Designing a nanobody against CcmA

A protein surface built from beta strands and short loops poses a mixed chemical problem. Charged side chains lie beside hydrophobic ones and exposed backbone, and a binder must compensate each polar group for the water it displaces. Here the surface belongs to the cell shape determination protein CcmA from Burkholderiales.

Target sequence: MNDQKDMSKENSIFIGEGVVFKGSIKAPNQAIISGKFDGELDARDVLIGASGVVTGKTTAQFVDVKGELNESVISRELLIVRGTGRVRGTVTYGEIEIERGGQVKGDMIQR

Starting nanobody (VHH): DVQLVESGGGLVQAGGSLRLSCAASGFTFSSYDVYWGRQAPGKGREWVSDIDKDGGSTYYASSVKGRFTISRDNAKNTLYLQMNNLKPEDTALYYCVKQTGSNGSNYNAVWGQGTQVTVSS

Computed backbone of the complex, before any changes:
């Protein structure tokens, strides 16, 4: 079980390492993804852990990527790509921060 | 100047196949990751598929996975997209793009003019 300690936040979801999920999720607060997610993900904050692999359409205010984020992301305020992070596809953001070692490939669109 | 010239588009019936080519010149093709994008009428640009500079890793949008295959021939400076089981939703201008760095910035990206693919039902 790979859960945030003492996180009892309403309107949030955690997908742990080893979980494989396909579908659509709306989490008005946080979505923390350390497993494999394929589909549509809509949250205020999306945090992709180092083992997380998200493919499909991700929409959020803030996105923080240590793992992989593929196909489409819309991060209205800030997209942070950490040193291990790999983002690929159509990447739309308000502001972007790429740490040394982080990678973004594909079409980058600032709004 | 760096050039990317796409070819192989056309009109095809749904279920059919097309093979797109992107001929690269004016740079060391084998040193850069390249990708295919597309733009349907009245829609924004959509990333379709990319391939690492050595051809070792390939990636696909969910809408084309299993139907499209990206490849490159670094000796011929050419990027390919094999498109099978084409659907009307695949109708778009298809273009190839040279990436300029690990951050994927569009400022220094070089874009081809595109080749039109039209899929009739």
């Amino acid at each position: 079980m790979n859960d945030q300690k003492d996180m009892s936040k309403e309107n949030s979801i955690f997908i742990g390492e080893g979980v494989v999920f396909k579908g659509s999720i709306k989490a008005p607060n946080q979505a923390i993804i350390s497993g494999k997610f394929d589909g549509e993900l809509d949250a205020r904050d999306v945090l992709i852990g180092a083992s997380g692999v998200v493919t499909g359409k991700t929409t959020a205010q803030f996105v923080d990527v240590k793992g992989e984020l593929n196909e489409s992301v819309i991060s209205r305020e800030l997209l942070i790509v950490r040193g291990t992070g790999r983002v690929r596809g159509t990447v739309t953001y308000g502001e972007i921060e790429i740490e040394r070692g982080g990678q973004v490939k594909g079409d980058m669109i600032q709004r | 100047d760096v050039q990317l010239v796409e070819s192989g588009g056309g009109l095809v019936q749904a279920g059919g196949s097309l093979r797109l080519s992107c001929a690269a010149s004016g740079f060391t093709f084998s040193s850069y990751d390249v990708y295919w994008g597309r733009q349907a009428p009245g829609k924004g640009r959509e990333w379709v598929s990319d391939i690492d500079k050595d051809g070792g890793s390939t990636y696909y949008a969910s809408s084309v996975k299993g139907r499209f295959t990206i490849s490159r021939d670094n000796a011929k400076n050419t990027l390919y997209l094999q498109m099978n089981n084409l659907k009307p939703e695949d109708t778009a201008l298809y273009y190839c793009v040279k990436q300029t760095g690990s951050n994927g910035s569009n400022y220094n990206a070089v874009w081809g003019q595109g080749t039109q693919v039209t899929v009739s039902s």

All structures and effects on binding here are computed predictions, not laboratory measurements. Numbering runs sequentially along each chain rather than by an antibody scheme. Residues belong to the binder unless marked as the target's, and each trial edits the incumbent, the best design so far.

Trial 1. Problem: Q99, in the third binding loop (CDR3), grazes target K105 and G106. What does Q99M, trading an amide for a thioether, do? Solution: It gives a predicted loss. The variant cannot be placed reliably on the target, and such faint original contacts do not explain why.

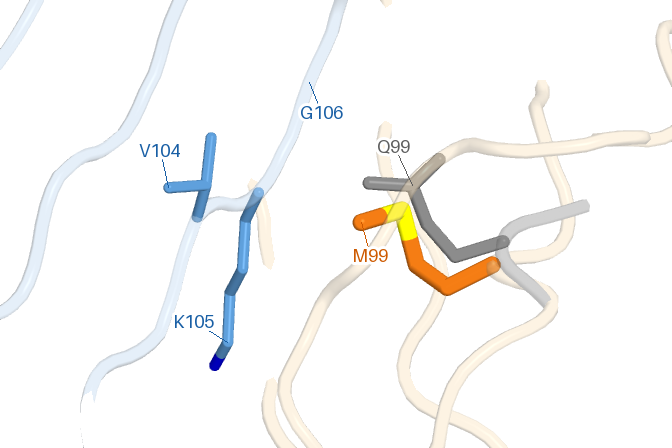
Q99M beside target V104, K105 and G106, with the old side chain gray, the new one orange and target residues blue. Only one of the repeated predictions is pictured each time, with dashes for its possible hydrogen bonds; the text follows the consensus of the predictions, so the two can differ.

Trial 2. Problem: Y107 in CDR3 has no lasting contact with the target. Does shrinking it with Y107T matter? Solution: Predicted binding is about unchanged, and the incumbent stays. Threonine makes no steady contact either, although D52 gains a salt bridge to target R88. The ring appears dispensable.

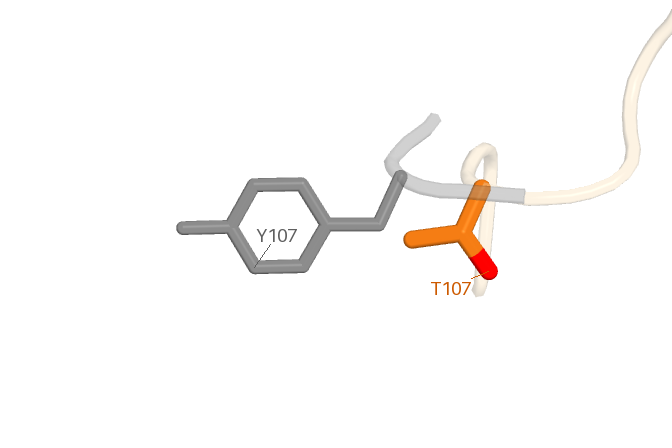
Y107T, with no target residue near enough to draw.

Trial 3. Problem: In CDR2, D52 forms a salt bridge with target K105 and Y59 lies against target R88, while N106 in CDR3 rests on target M108. How do D52W, Y59K and N106I fare together? Solution: They are predicted to destabilize the complex greatly. No dependable binding arrangement emerges. Removing a charge pair and setting lysine beside arginine are both plausible causes.

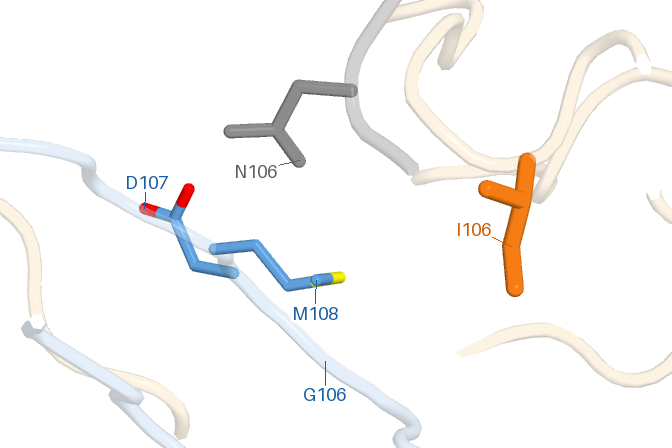
N106I overlaid on the earlier pose, with target G106, D107 and M108.

Trial 4. Problem: Y59 leans on target R88. What happens when Y59F removes its hydroxyl? Solution: The prediction is essentially level, so the edit is not kept. Phenylalanine still covers target R88, though A61 loses contact with target E71. The ring, which suits arginine's flat charged group, probably matters more than the hydroxyl here.

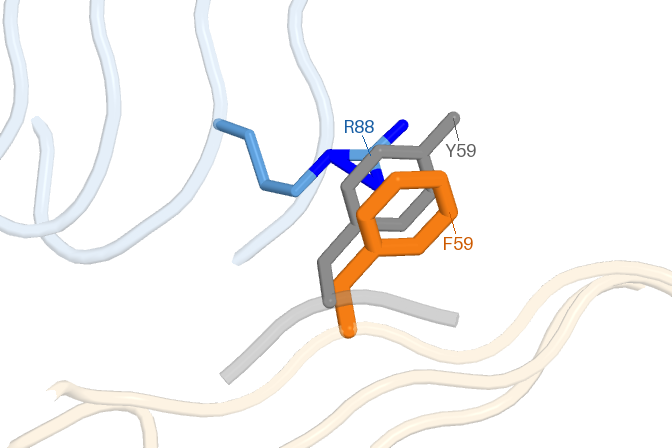
Y59F next to target R88.

Trial 5. Problem: D52 pairs with target K105, Q99 brushes target K105 and G106, and N106 meets target M108. What follows from D52S, Q99M and N106I? Solution: A large predicted loss follows, with no trustworthy pose. Q99M is already unfavorable alone in this design, and serine's missing charge or the isoleucine may add to the cost.

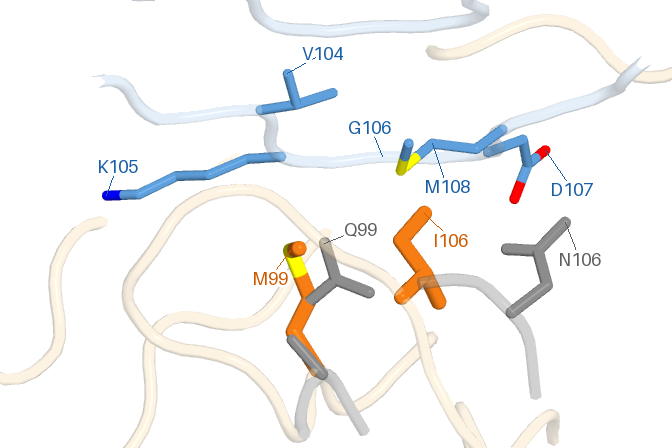
N106I and Q99M along target V104 through M108.

Trial 6. Problem: D50 in CDR2 presses against target R88 and forms a salt bridge with it. What does the similarly shaped but neutral D50N do? Solution: It is expected to hurt. The binder's placement becomes uncertain, which suggests that this design relies on the negative charge beside the arginine.

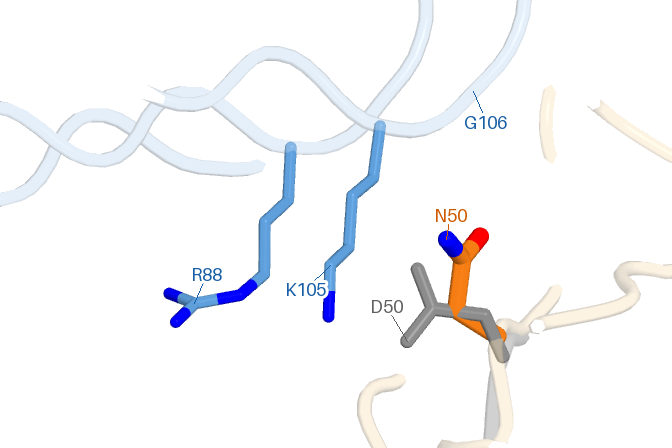
D50N with target R88, K105 and G106.

Trial 7. Problem: Y59 lays its ring against target R88. What if Y59D offers the arginine an opposite charge instead? Solution: The predicted loss is large, and no convincing pose remains. A short carboxylate probably cannot replace the ring's broad surface, and it is costly to strip of water.

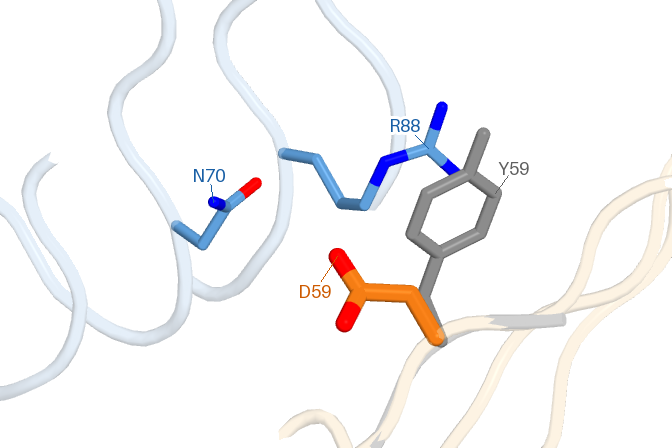
Y59D overlaid on the earlier pose, with target N70 and R88.

Trial 8. Problem: In CDR3, S102 shares a backbone hydrogen bond with target V104, N103 skims target I98 and V104, and N106 touches target M108. How do S102I, N103G and N106I perform? Solution: The set is predicted to destabilize the complex. Its contacts cannot be assigned reliably. Two branched side chains and a flexible glycine may reshape the loop, but their effects are inseparable here.

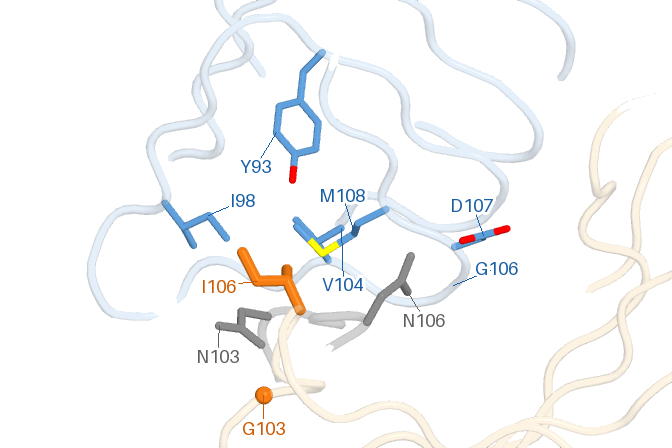
N106I and N103G overlaid on the earlier pose, near target I98, V104 and M108.

Trial 9. Problem: D50 and Y59 both engage target R88, while N103 lightly touches target I98 and V104. What comes of D50Q, Y59Q and N103V? Solution: Together they are expected to hurt badly. No clear pose emerges, plausibly because target R88 loses its charge partner and its aromatic neighbor at once.

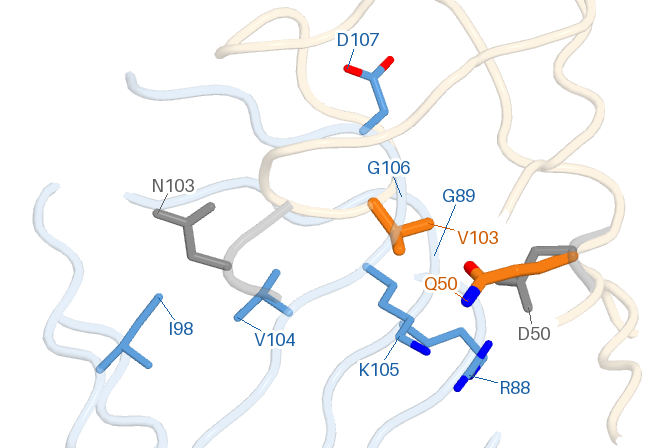
N103V and D50Q overlaid on the earlier pose, near target R88, I98 and V104.

Trial 10. Problem: In CDR3, S105 grazes target M108, while Y107 and N108 make no steady contact. What do S105V, Y107T and N108S bring? Solution: They bring a predicted gain, and all three enter the incumbent. Their own contacts hardly change. Elsewhere, Y59 gains a hydrogen bond to target R88 and K65 a salt bridge to target D38. Against that, D50 loses its salt bridge, W47 loses contacts with target R88 and T90, and E46 approaches the like-charged target E71. The binder seems to settle differently, and no single edit can take the credit.

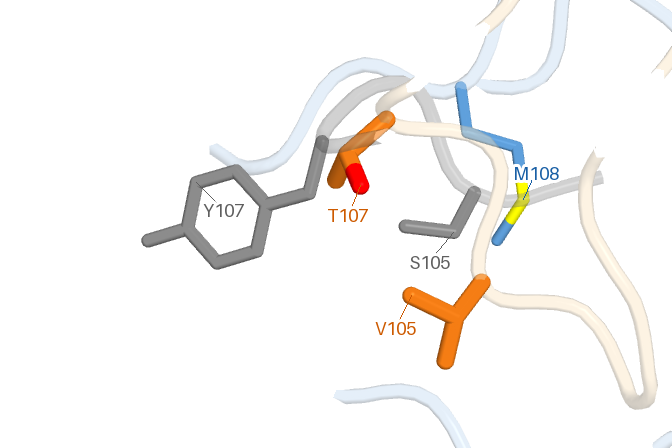
S105V and Y107T with target M108.

Trial 11. Problem: D52 pairs with target K105, Y59 covers and hydrogen-bonds to target R88, and N106 rests on target M108. What is the effect of D52R, Y59H and N106I? Solution: They are predicted to destabilize the complex severely, leaving no reliable pose. Arginine may repel target K105, although either other edit could contribute.

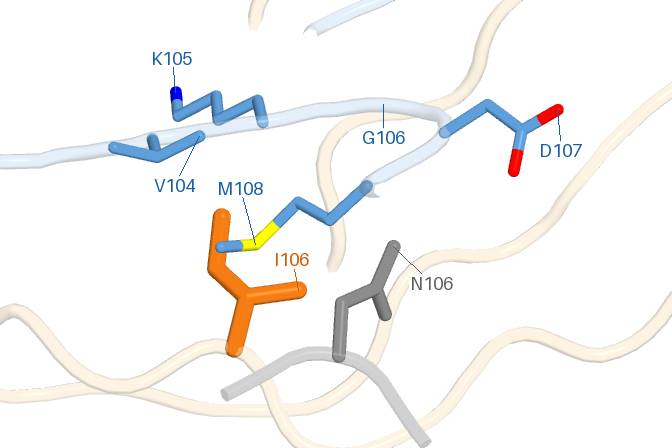
N106I overlaid on the earlier pose, along target V104 through M108.

Trial 12. Problem: T107 has no steady partner on the target. Does T107I, a larger and wholly nonpolar branch, change anything? Solution: It is expected to help and is carried forward. Isoleucine only brushes target G106 and M108, but N106 and S108 gain backbone hydrogen bonds with target G106, while Y35 loses its packing there. The benefit probably comes from aligning the loop with the target's backbone.

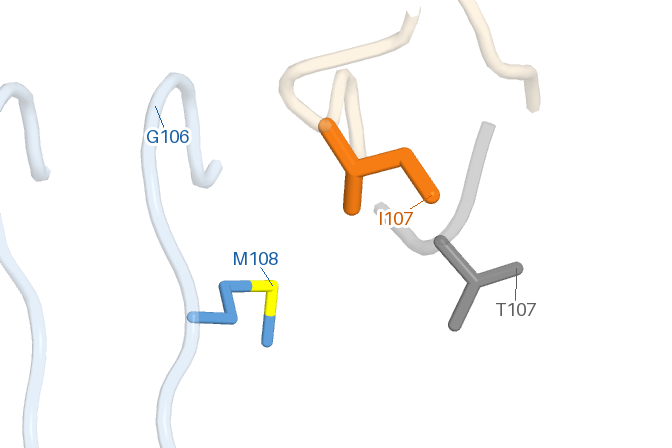
T107I with target G106 and M108, the old binder overlaid on the new pose.

Trial 13. Problem: In CDR1, D33 forms a salt bridge with target K105 and Y35 skims target G106 and D107, while Y59 in CDR2 holds target R88. How do D33Y, Y35F and Y59T fare? Solution: The result is a large predicted loss. No dependable arrangement is found, perhaps because two positive target residues lose partners together.

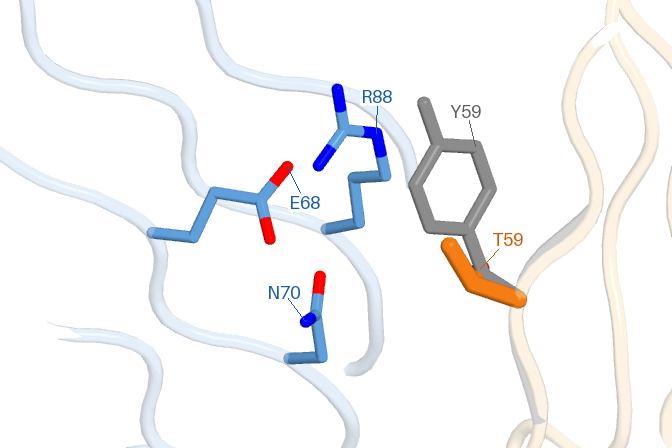
Y59T overlaid on the earlier pose, with target E68, N70 and R88.

Trial 14. Problem: N106 now makes backbone hydrogen bonds with target V104 and G106 and lies against target K105. What does N106Y do? Solution: It is predicted to stabilize the complex and joins the incumbent. The same contacts persist, so they alone do not explain the gain. A ring may offer more surface to the lysine's hydrocarbon stem.

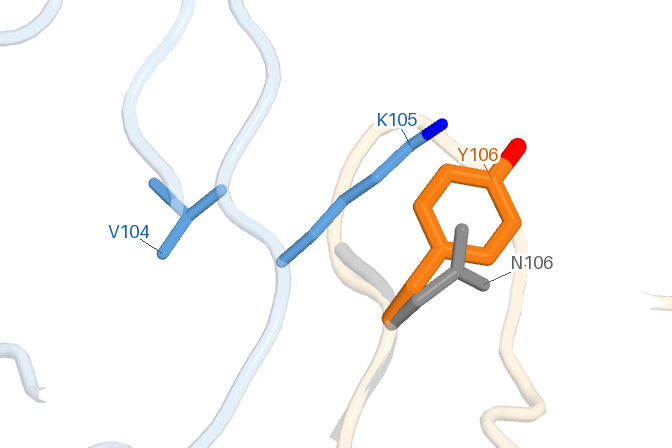
N106Y beside target V104 and K105.

Trial 15. Problem: Y35 now just reaches target D107. What happens when Y35A cuts it to a methyl group? Solution: The edit is expected to hurt. Alanine has no steady target contact. So little contact is lost that the tyrosine may matter mainly by supporting the binder's own loops.

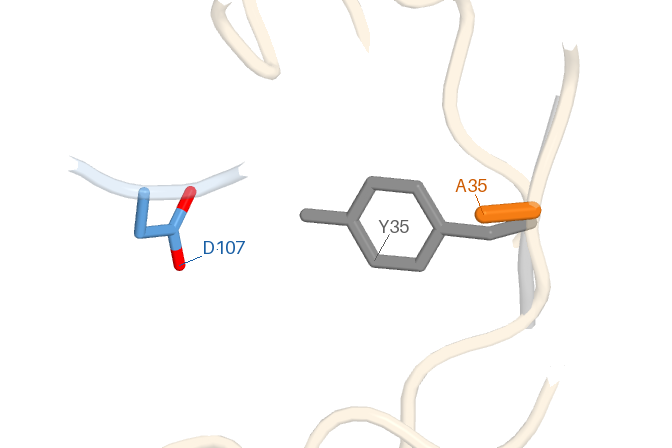
Y35A with target D107.

Trial 16. Problem: Q99 grazes target K105 and G106, N103 has no steady contact, and S108 hydrogen-bonds to target G106 and D107. What do Q99M, N103G and S108P yield? Solution: There is no appreciable predicted change, and the incumbent stands. Proline gives up both bonds but nestles against the same residues. M99 settles on target K105, G103 brushes target G102, and I107 presses on target M108. New packing may offset the lost bonds, and the cost of Q99M seems to depend on context.

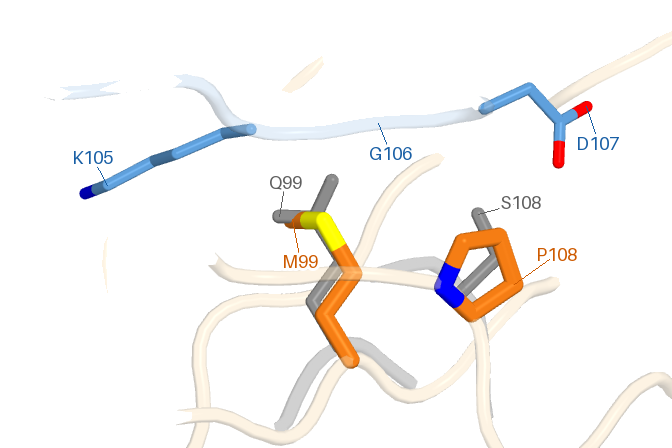
S108P and Q99M with target K105, G106 and D107.

Trial 17. Problem: Y59 both covers target R88 and hydrogen-bonds to it. What about Y59S, which keeps a hydroxyl without the ring? Solution: A large loss is predicted. Serine only skims target N70 and R88, and S108 trades its bond to target D107 for another to the backbone of target G106. Alongside Y59F and Y59D, this points to the ring as the important feature.

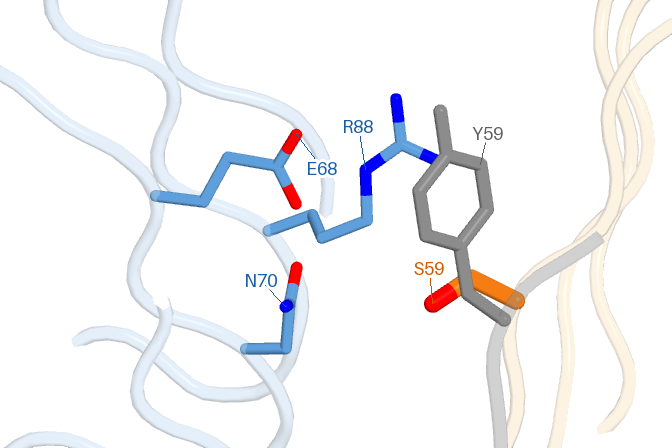
Y59S with target E68, N70 and R88.

Trial 18. Problem: S108 bonds backbone to backbone with target G106 and also hydrogen-bonds to target D107. How does S108H fare? Solution: It is predicted to destabilize the complex. Histidine holds no steady contact, although W47, S62 and I107 gain contacts with target N70, T55 and M108, respectively. It may be too bulky for a place where serine and proline both fit.

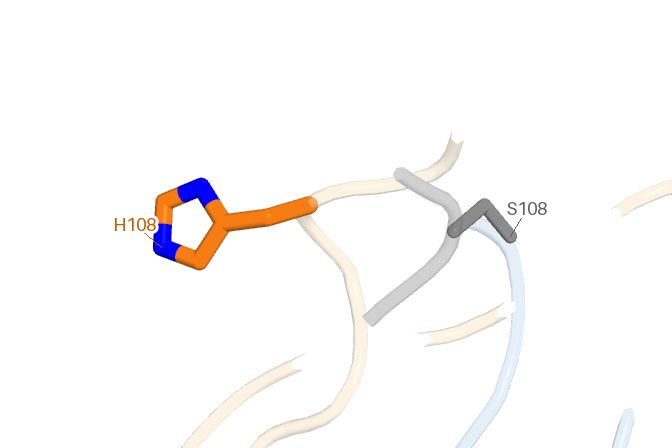
S108H, with the old binder overlaid on the new pose and no target residue near enough to draw.

Trial 19. Problem: G104 in CDR3 shares a backbone hydrogen bond with target V104. What does stiffening it with G104P do? Solution: It is expected to hurt greatly. Yet the bond survives, proline meets target I98, and S62 gains a hydrogen bond to target E71. The contacts do not explain the loss; proline may strain a backbone shape that glycine adopts easily.

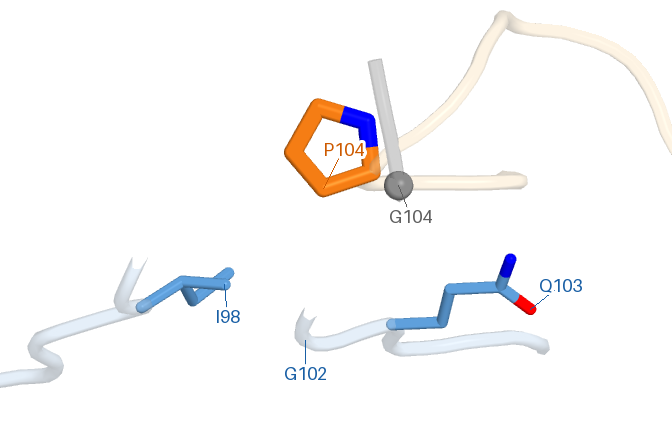
G104P with target I98, G102 and Q103.

The best design is the incumbent from trial 14, carrying S105V, N106Y, Y107I (by way of threonine) and N108S. It shows a large predicted gain over the start, with moderate confidence in its modelled interface.

Final sequence: DVQLVESGGGLVQAGGSLRLSCAASGFTFSSYDVYWGRQAPGKGREWVSDIDKDGGSTYYASSVKGRFTISRDNAKNTLYLQMNNLKPEDTALYYCVKQTGSNGVYISAVWGQGTQVTVSS

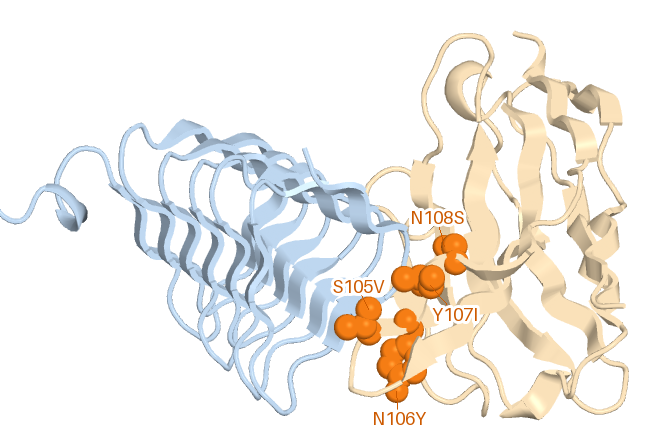
The final complex, with the target pale blue, the binder pale orange and side chains that differ from the start as orange spheres.

What, then, does this target want? The predictions favor a CDR3 that pairs with the target's backbone: G104 with target V104, Y106 with target V104 and G106, and S108 with target G106. They favor glycine at binder position 104, an aromatic ring at 106 against target K105, and a small residue at 108, where serine also bonds to target D107. Isoleucine is preferred to threonine at 107. V105 supplies a nonpolar contact with target M108, though it is never tested alone.

Outside that loop, the clearest preference is for a tyrosine or phenylalanine ring at 59 against target R88, with phenylalanine tested only in the starting design. The predictions also support keeping Y35, D50 beside target R88 and, less directly, the acidic D33 paired with target K105. The framework completes the modelled interface: W47 lies against target E71, R88 and G89, A61 and S62 meet target E71, and S62 and K65 bond to target D38.

The predictions disfavor small polar residues at 59, alanine at 35, proline at 104, histidine at 108 and, at least in the starting design, asparagine at 50. Every combination that replaces D52 or includes N106I is also a predicted loss, but neither change is isolated, so those warnings are less certain.